# Shaping a minibinder against a Blastococcus HIT family protein

The surface this binder covers is made of several loops, one of them rich in proline, and the short stretches of helix beside them. It offers nonpolar side chains to lean on and exposed backbone for hydrogen bonds. The target is a HIT family protein from an unclassified Blastococcus, and the binder has 82 residues.

Target sequence: MPDDWSCPTCGFRLYLPVDAPSLRATRLGLYSDARFPGRAILVFNRHAEHLEDLDAPDLQNLWSDVASVGRILRPLVGAARINYGVLGNANQHLHVHVIPRNPASEPLPTRPPWSDPRPMTELPSAVTERFRGQLQAALHQPRGT

Starting binder: GHDPVADILATEEDEVIASVKTDEEAEKYQHLIYLYVKYAGEIKDEDGKKLKRVYERLKAKFPNAVPNPAVVKFIEKVLGRF

Computed backbone of the complex, before any changes:
């Protein structure tokens, strides 16, 4: 089980952490959101609030992590596309939303995920734990061996 | 705390059906069954049969609670094996 990490500056914490040591600059968490199965979040390892304040190595590592997660998540859930979002209005600690989209099963397939009118309902826990296990397995593997 | 599909599987079938009062609730359960059968991995034969019956009974009780056609196609394909 991943440890109970929280930001020492602002208290930001992940709902359901995924142990992903291959990530360079972020920590990975899952949401339990039946509207968008596989919905995830990447939170920057240290307290920073604005994307534009990152230096080039941190910025490159953040987006490399985002791409790595999306590359695994899209086929894992069978998503047609991943939506990526950097907002921060409610929680200012820098994070990237990673939201798989399945247009054939969504009521508003061409609108942002925030426009979805469905009530937020939790996933079956077996589904969440299976996603967690698959992501952990994929994100522990050494690159290029 | 129980997950919703574990609650369905642990609860008497007639009680599950009786607890659902609206089209919106029926669609929610049908969608949760869909997610479970799609993503949870192996499904015990007895569980698959129960989920099939619950799905079919909710569809009959709430004929206007029509899930997305892609969801219906997938559920019927997978649950048809039970």
């Amino acid at each position: 089980m991943p440890d109970d990490w929280s930001c020492p500056t602002c208290g930001f914490r992940l709902y359901l952490p995924v142990d992903a040591p291959s990530l360079r600059a972020t920590r990975l968490g899952l949401y339990s959101d039946a509207r968008f199965p596989g919905r995830a979040i990447l939170v920057f390892n240290r307290h920073a609030e604005h994307l534009e304040d990152l230096d080039a190595p941190d910025l490159q590592n953040l987006w490399s992590d985002v791409a790595s997660v999306g590359r695994i998540l899209r086929p894992l859930v069978g998503a047609a596309r991943i939506n990526y979002g950097v907002l921060g209005n409610a929680n200012q600690h820098l994070h990237v939303h990673v939201i798989p989209r399945n247009p054939a099963s969504e009521p508003l397939p061409t609108r942002p995920p925030w426009s979805d009118p469905r009530p937020m309902t939790e996933l079956p826990s077996a589904v969440t734990e299976r996603f967690r296990g698959q992501l952990q397995a994929a994100l522990h593997q050494p690159r290029g061996t | 705390g129980h997950d919703p599909v574990a609650d369905i599987l642990a609860t008497e079938e007639d009680e599950v059906i009786a607890s659902v009062k609206t089209d919106e609730e029926a669609e929610k359960y049908q969608h949760l069954i869909y997610l479970y059968v799609k993503y949870a991995g192996e499904i015990k034969d007895e569980d698959g049969k129960k989920l099939k019956r619950v799905y079919e009974r909710l569809k009959a009780k709430f004929p206007n609670a029509v899930p997305n056609p892609a969801v219906v196609k997938f559920i019927e394909k997978v649950l048809g094996r039970f």

All structures and outcomes here come from computer prediction rather than experiment, so real binding may differ. Each variant is compared with the template, the best design up to that point. Mutations are always in the binder, and the target's residues are identified as such.

## Helix 3 and its surroundings

Q: What do D3N, H31F and L32H do together? In the starting binder, loop residue D3 touches target P124 and hydrogen-bonds to target S125. On helix 3, H31 bonds to the backbone of target A34, and L32 rests against target T121.

A: The variant comes out behind in the prediction and cannot be placed reliably on the target. Losing the charge of D3 or the hydrogen bond of H31 could matter, but the three mutations cannot be separated.

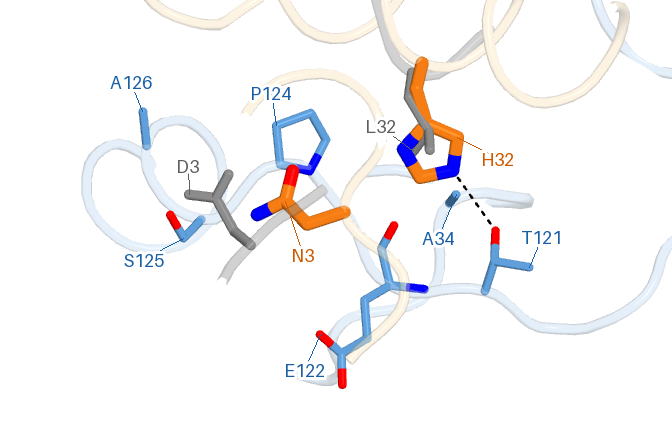
L32H and D3N near target T121, P124 and S125, with old side chains in gray, new ones in orange and target residues in blue. Dashes in these pictures mark polar contacts in a single prediction; the discussion ignores those that don't recur across predictions.

Q: What about G80D, at a helix 5 position with no steady contact with the target?

A: The prediction is essentially unchanged, and the template stays. D80 makes no lasting contact either, so the added charge probably just faces solvent.

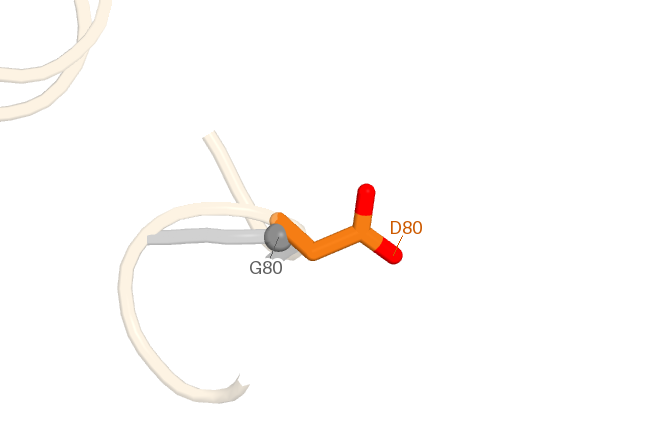
G80D, with no target residue near enough to draw.

Q: How do K28A, L35A and K59L fare? On helix 3, K28 lies against target T121 and L35 against target A34 and P37, while K59 on helix 4 is off the interface.

A: Predicted affinity falls sharply, and no trustworthy binding position emerges. Cutting two contacting side chains back to methyl groups plausibly removes much of the helix's grip, though K59L may contribute.

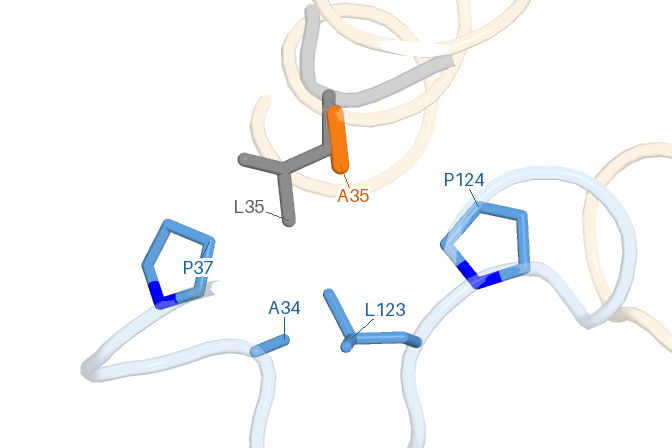
L35A, laid onto the template's pose, near target A34, P37 and P124.

## Helices 3 and 5

Q: What follows from E27Y and V71F? E27 on helix 3 has no steady partner, and V71 on helix 5 touches target S105.

A: The calculation favors this variant, which becomes the template. F71 covers target A104 as well as S105, and Y27 grazes target S105 and R118. Binder L32 also reaches target P124, although H31 loses its hydrogen bond. The larger aromatic side chains may fill space at the edge of the interface, but neither can take the credit alone.

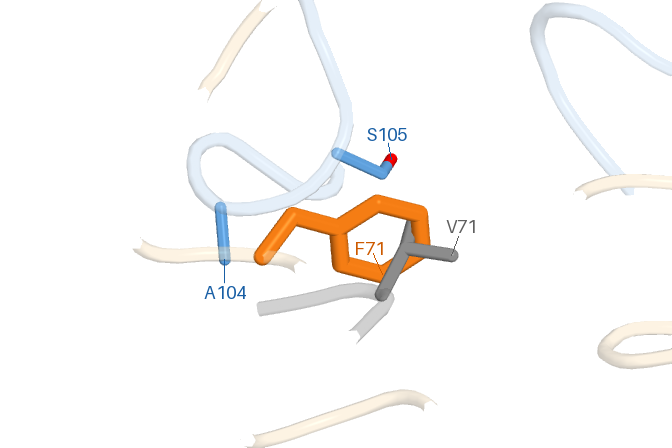
V71F beside target A104 and S105, with the old binder laid onto the new pose.

Q: Suppose L32E is combined with F71P. L32 now contacts target T121 and P124, and F71 contacts target A104 and S105.

A: The pair is predicted to bind far more weakly. E32 only skims target T121, E122 and P124, while P71 touches target S105 alone, and binder N68 loses its bond to the backbone of target A104. Proline may disturb helix 5, and the new carboxylate may sit poorly near target E122.

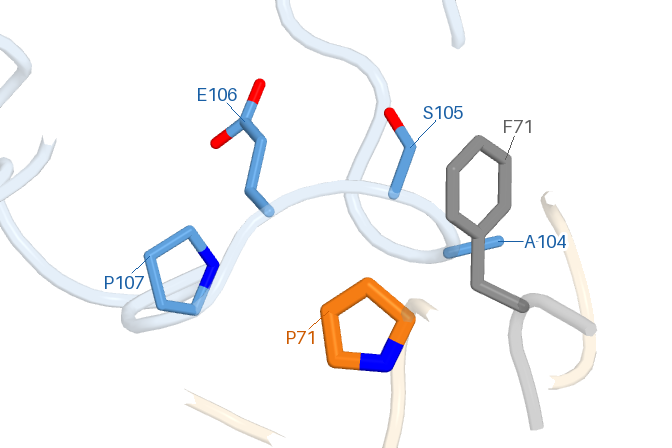
F71P beside target A104, S105, E106 and P107.

Q: And L32N alone, replacing the leucine that lies against target T121 and P124?

A: Predicted affinity rises, and N32 enters the template. It keeps the contact with target P124 and hydrogen-bonds to the backbone of target E122. Binder Y27 gains target P119 and binder L35 gains target P124, while contacts with target A104 are lost. A short, neutral amide seems well suited to pairing with this loop's exposed backbone.

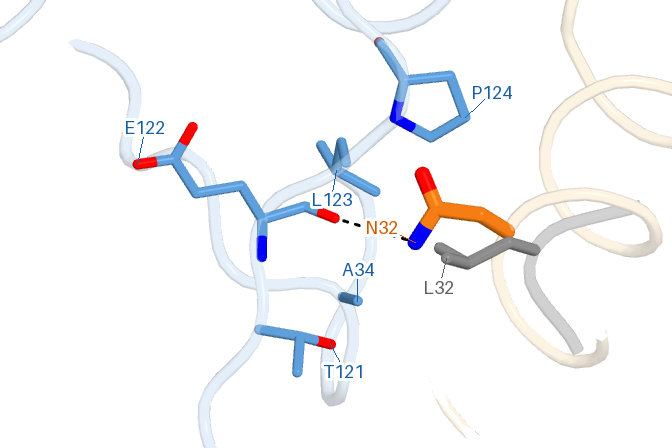
L32N among target T121, E122, L123 and P124.

Q: What happens with Y27L and L35Y? Y27 leans on target P119, and L35 sits among target A34, P37 and P124.

A: The variant comes out far behind in the prediction. L27 finds no steady partner, and Y35 trades target P37 for L123. Binder K28 and H31 lose contacts, and N32 loses its hydrogen bond. The bulky tyrosine may shift the helix, and the loss of the ring at position 27 may add to the cost.

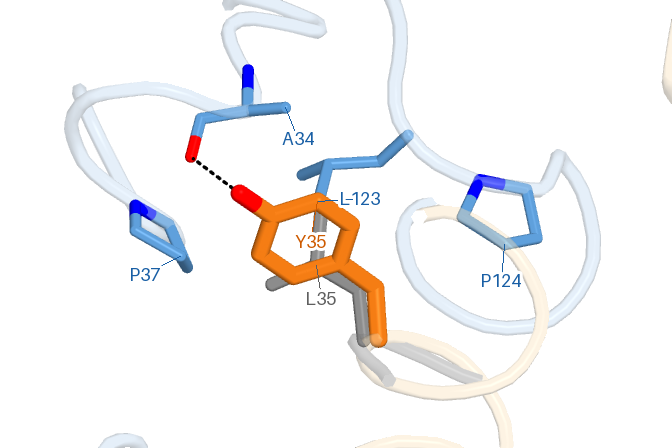
L35Y among target A34, P37, L123 and P124.

Q: Now take L35I with Y39F. L35 touches target A34, P37 and P124. Y39, further along helix 3, nestles among target P37, V77, V127 and F131 and hydrogen-bonds to the backbone of target V77.

A: The calculation strongly disfavors them. F39 keeps the same nonpolar neighbors but, lacking a hydroxyl, loses the bond to target V77. I35 swaps target A34 for V127. The missing bond is a plausible cause, though the branched isoleucine may also fit less well.

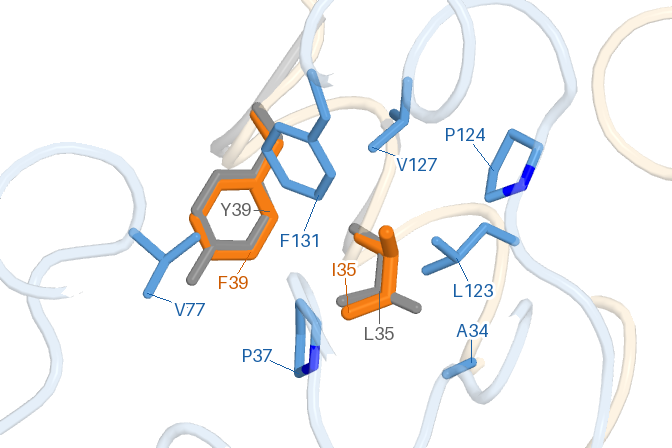
Y39F and L35I near target A34, P37, V77, V127 and F131.

## The rim and the center of the interface

Q: What is the effect of D23R on helix 3 and V66I in a loop, where neither original residue holds a contact with the target?

A: This variant is predicted to bind more tightly, and both mutations join the template. R23 and I66 also stay clear of the target, so the contacts do not explain the gain.

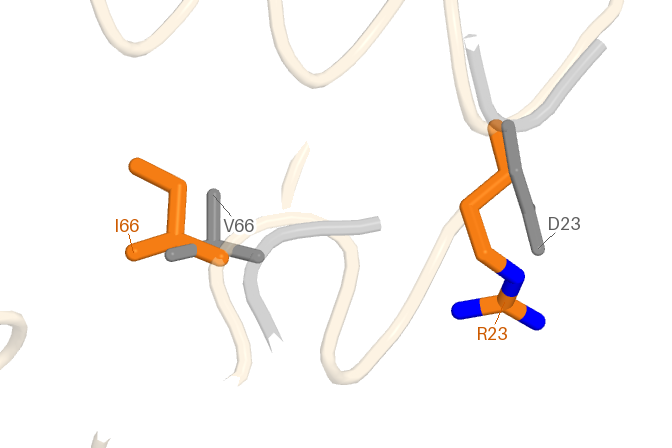
D23R and V66I, with no target residue within drawing range.

Q: How do K38W and F71H turn out? K38 on helix 3 brushes target V77, and F71 rests on target S105.

A: There is a steep fall in predicted affinity, and the binder's placement becomes uncertain. Tryptophan may be too large for the space beside target V77, but a contribution from H71 cannot be excluded.

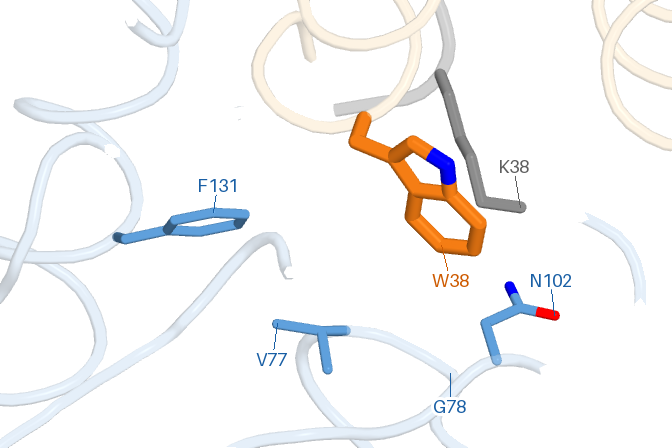
K38W, laid onto the template's pose, near target V77, G78, N102 and F131.

Q: What about D3N with F71L? D3 hydrogen-bonds to both the side chain and the backbone of target S125, and F71 touches target S105.

A: The prediction puts this variant well behind. N3 keeps only the side-chain bond, and binder V5 loses target P124, while L71 still touches target S105. Target S125 begins a helix, where free backbone NH groups tend to welcome a negative charge, so aspartate may suit it better. The smaller L71 may also cost something.

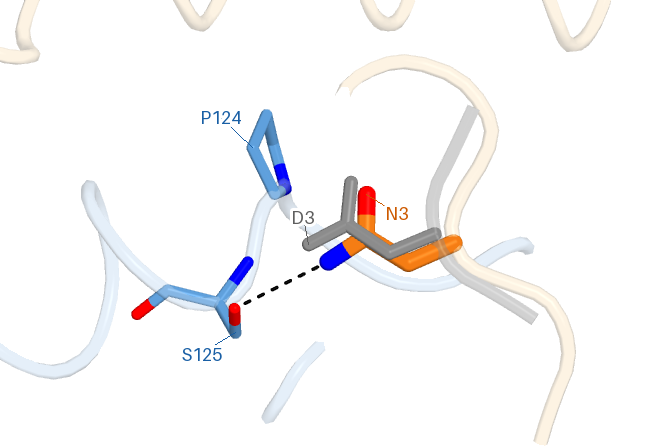
D3N beside target P124 and S125.

Q: What do H2P, L35A and K38E bring? Loop residue H2 has no steady partner, L35 contacts target A34, P37 and P124, and K38 lightly meets target V77.

A: Predicted affinity falls. A35 reaches only target P124, neither P2 nor E38 holds a contact, and binder Y39 loses its bond to target V77. A few contacts appear elsewhere, but they apparently do not make up for the thinner packing at the center.

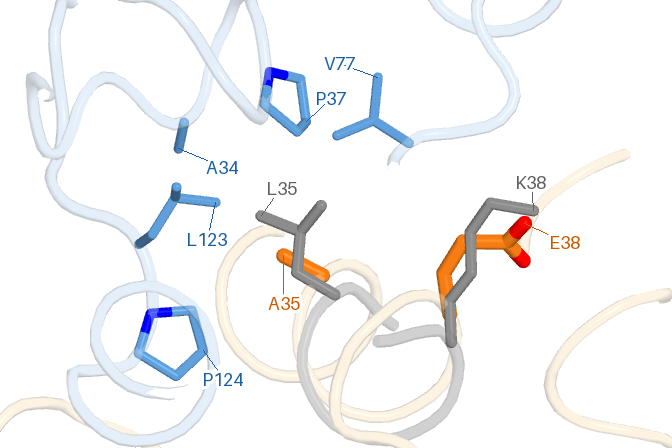
L35A and K38E near target A34, P37, V77 and P124.

Q: Consider L35I, G41Q and F71L together. L35 lies against target A34, P37 and P124, loop residue G41 just reaches target R130, and F71 meets target S105.

A: Weaker binding is predicted. Q41 settles against target R130 and L71 retains target S105, but I35 contacts target P124 and V127, leaving A34 and P37. Isoleucine branches closer to the backbone than leucine, which may keep it from spanning the two target loops, though it is not tested alone.

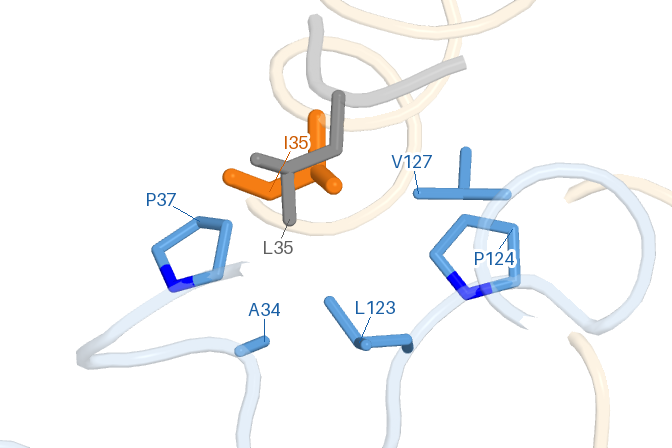
L35I among target A34, P37, P124 and V127.

Q: What comes of N32H and L35M? N32 bonds to the backbone of target E122 and touches target P124, while L35 bridges target A34, P37 and P124.

A: The variant is heavily disfavored by the calculation, with no dependable arrangement on the target. Histidine may be unable to copy the amide's bonding geometry, and flexible methionine may fill the leucine's place poorly. Either could be responsible.

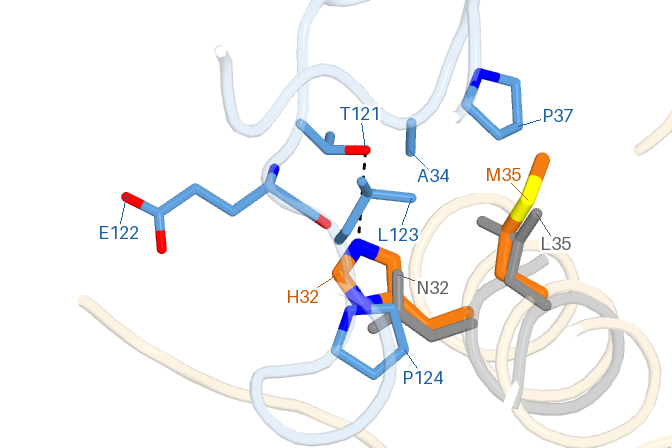
L35M and N32H near target A34, P37, E122 and P124.

Q: And Y27Q with A40S? Y27 lies on target P119, and loop residue A40 makes glancing contact with target V127 and R130.

A: These are predicted to bind much more weakly. S40 makes the same light contacts, but Q27 has no steady partner and binder K28 loses target T121. Y27L shows the same two losses, suggesting that an aromatic ring against proline helps seat this end of the helix.

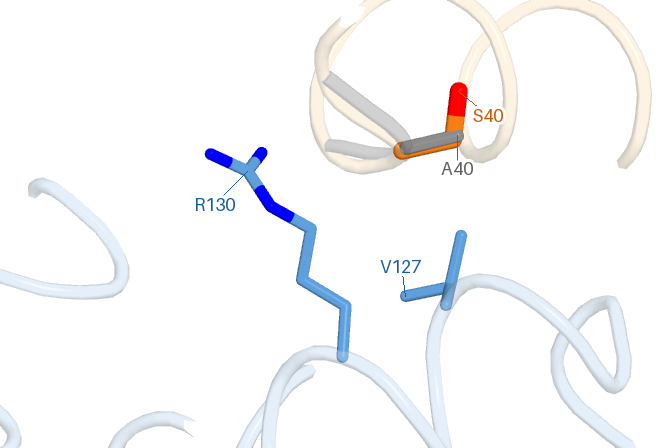
A40S beside target V127 and R130.

## The nonpolar pocket and the flanking loops

Q: What does Y39K do alone? Y39 occupies the pocket formed by target P37, V77, V127 and F131 and bonds to the backbone of target V77, while its own backbone bonds to target R130.

A: Predicted affinity drops greatly, and the binder no longer has a well-defined position. This single mutation shows how much the prediction depends on Y39. Lysine probably fails to fill the pocket and brings a charge into nonpolar surroundings.

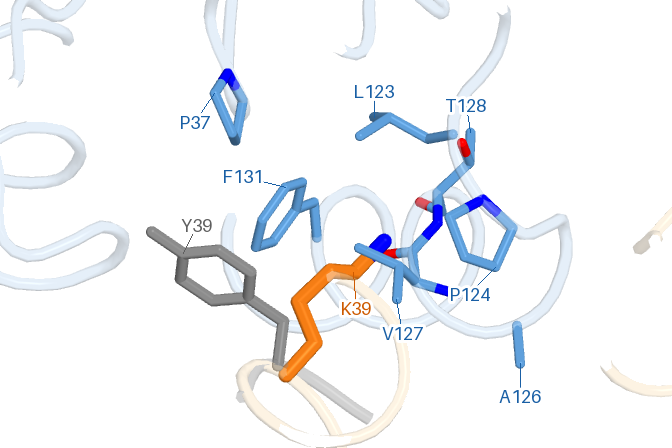
Y39K, laid onto the template's pose, near target P37, V127 and F131.

Q: How about D3G, L35K and Y36F? D3 bonds to target S125, L35 touches target A34, P37 and P124, and its helix neighbor Y36 covers target P124 and A126.

A: The combination lands far behind in the prediction and cannot be positioned with any certainty. Glycine has no side chain to bond with, and lysine puts a charge at a nonpolar spot. Either might be enough, so little can be learned about Y36F.

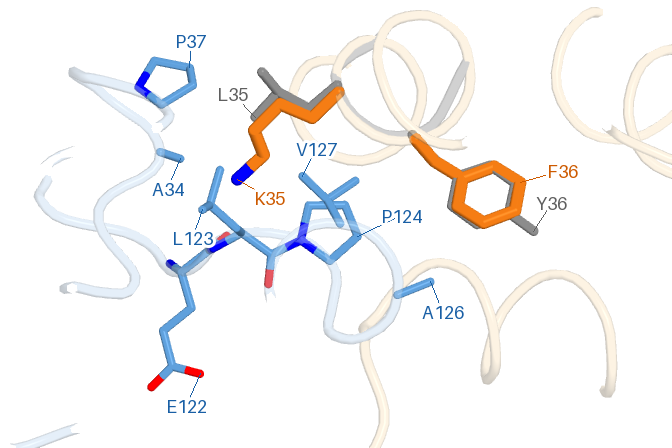
L35K and Y36F, laid onto the template's pose, near target A34, P37, P124 and A126.

Q: What results from G41A and F71N, where G41 grazes target R130 and F71 leans on target S105?

A: The calculation finds little difference, so the template is kept. A41 rests against target R130, and N71 touches target S105 while bonding to the backbone of target A104 and E106. Binder H31 regains its bond to target A34. Polar contacts may be standing in for the ring's packing, without a net gain.

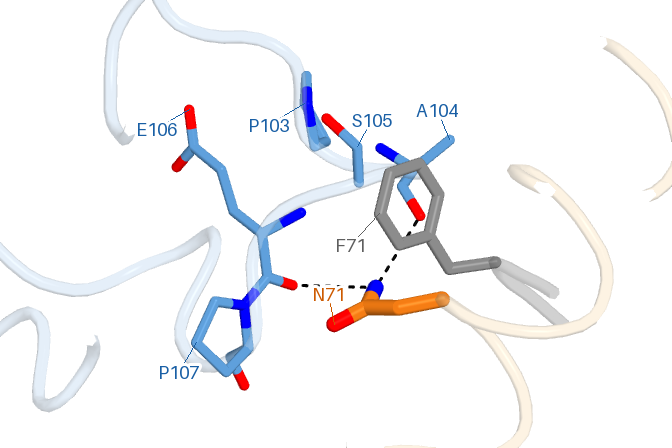
F71N beside target A104, S105 and E106.

Q: What about H2K, P4I and F74E? None of the original residues, in the opening loop, helix 1 and helix 5 respectively, has a steady contact with the target.

A: The variant comes out ahead in the prediction and becomes the template. I4 brushes target T121, while K2 and E74 remain unengaged. Binder E24 and K28 gain target P119, N68 regains its bond to target A104, and L35 loses target P124. The benefit may come from a small reseating of the binder, with no single mutation identifiable as the cause.

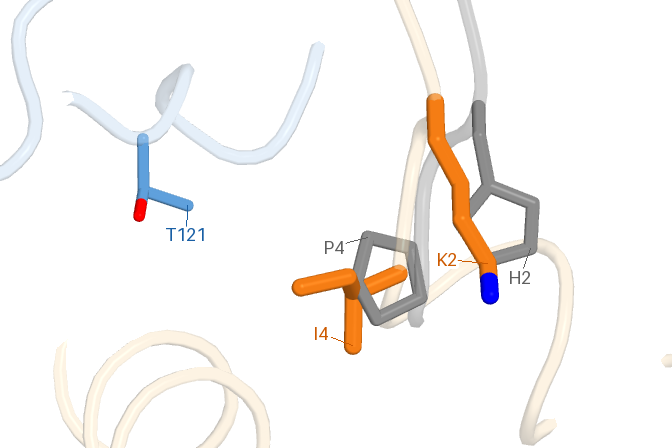
P4I and H2K, with target T121 nearby.

## What the target wants

The best design overall carries H2K, P4I, D23R, E27Y, L32N, V66I, V71F and F74E. It is predicted to bind far more tightly than the starting binder, and its modelled interface is well defined.

Final binder: GKDIVADILATEEDEVIASVKTREEAYKYQHNIYLYVKYAGEIKDEDGKKLKRVYERLKAKFPNAIPNPAFVKEIEKVLGRF

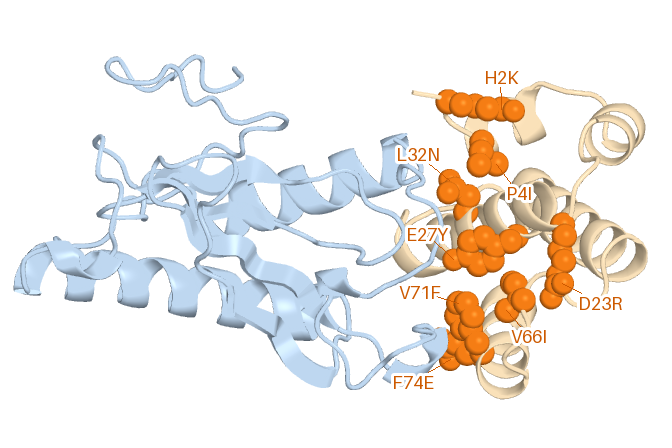
The final complex, with the target in pale blue, the binder in pale orange and the side chains that differ from the start as orange spheres.

The predictions favor an interface carried by binder helix 3. Position 39 calls for tyrosine, with its ring among target P37, V77, V127 and F131 and its hydroxyl at the backbone of target V77. Position 32 prefers asparagine, a small neutral side chain that bonds to the backbone of target E122. Leucine suits position 35, against target A34 and P37. Every variant replacing it falls behind, although each carries other mutations too.

Around this center, the predictions favor tyrosine at position 27 against target P119 and aspartate at position 3 bonding to target S125, though neither is tested alone. Binder V5, K28, H31 and Y36 remain as supporting contacts. Phenylalanine serves at position 71 beside target A104 and S105, where asparagine does about as well when paired with G41A.

The clearest thing to avoid is lysine at position 39. Combined mutations also argue against shrinking, enlarging or charging position 35, and against histidine or glutamate at 32, tryptophan at 38, and proline, histidine or leucine at 71. Positions off the interface are still worth varying, since they can raise predicted affinity without touching the target.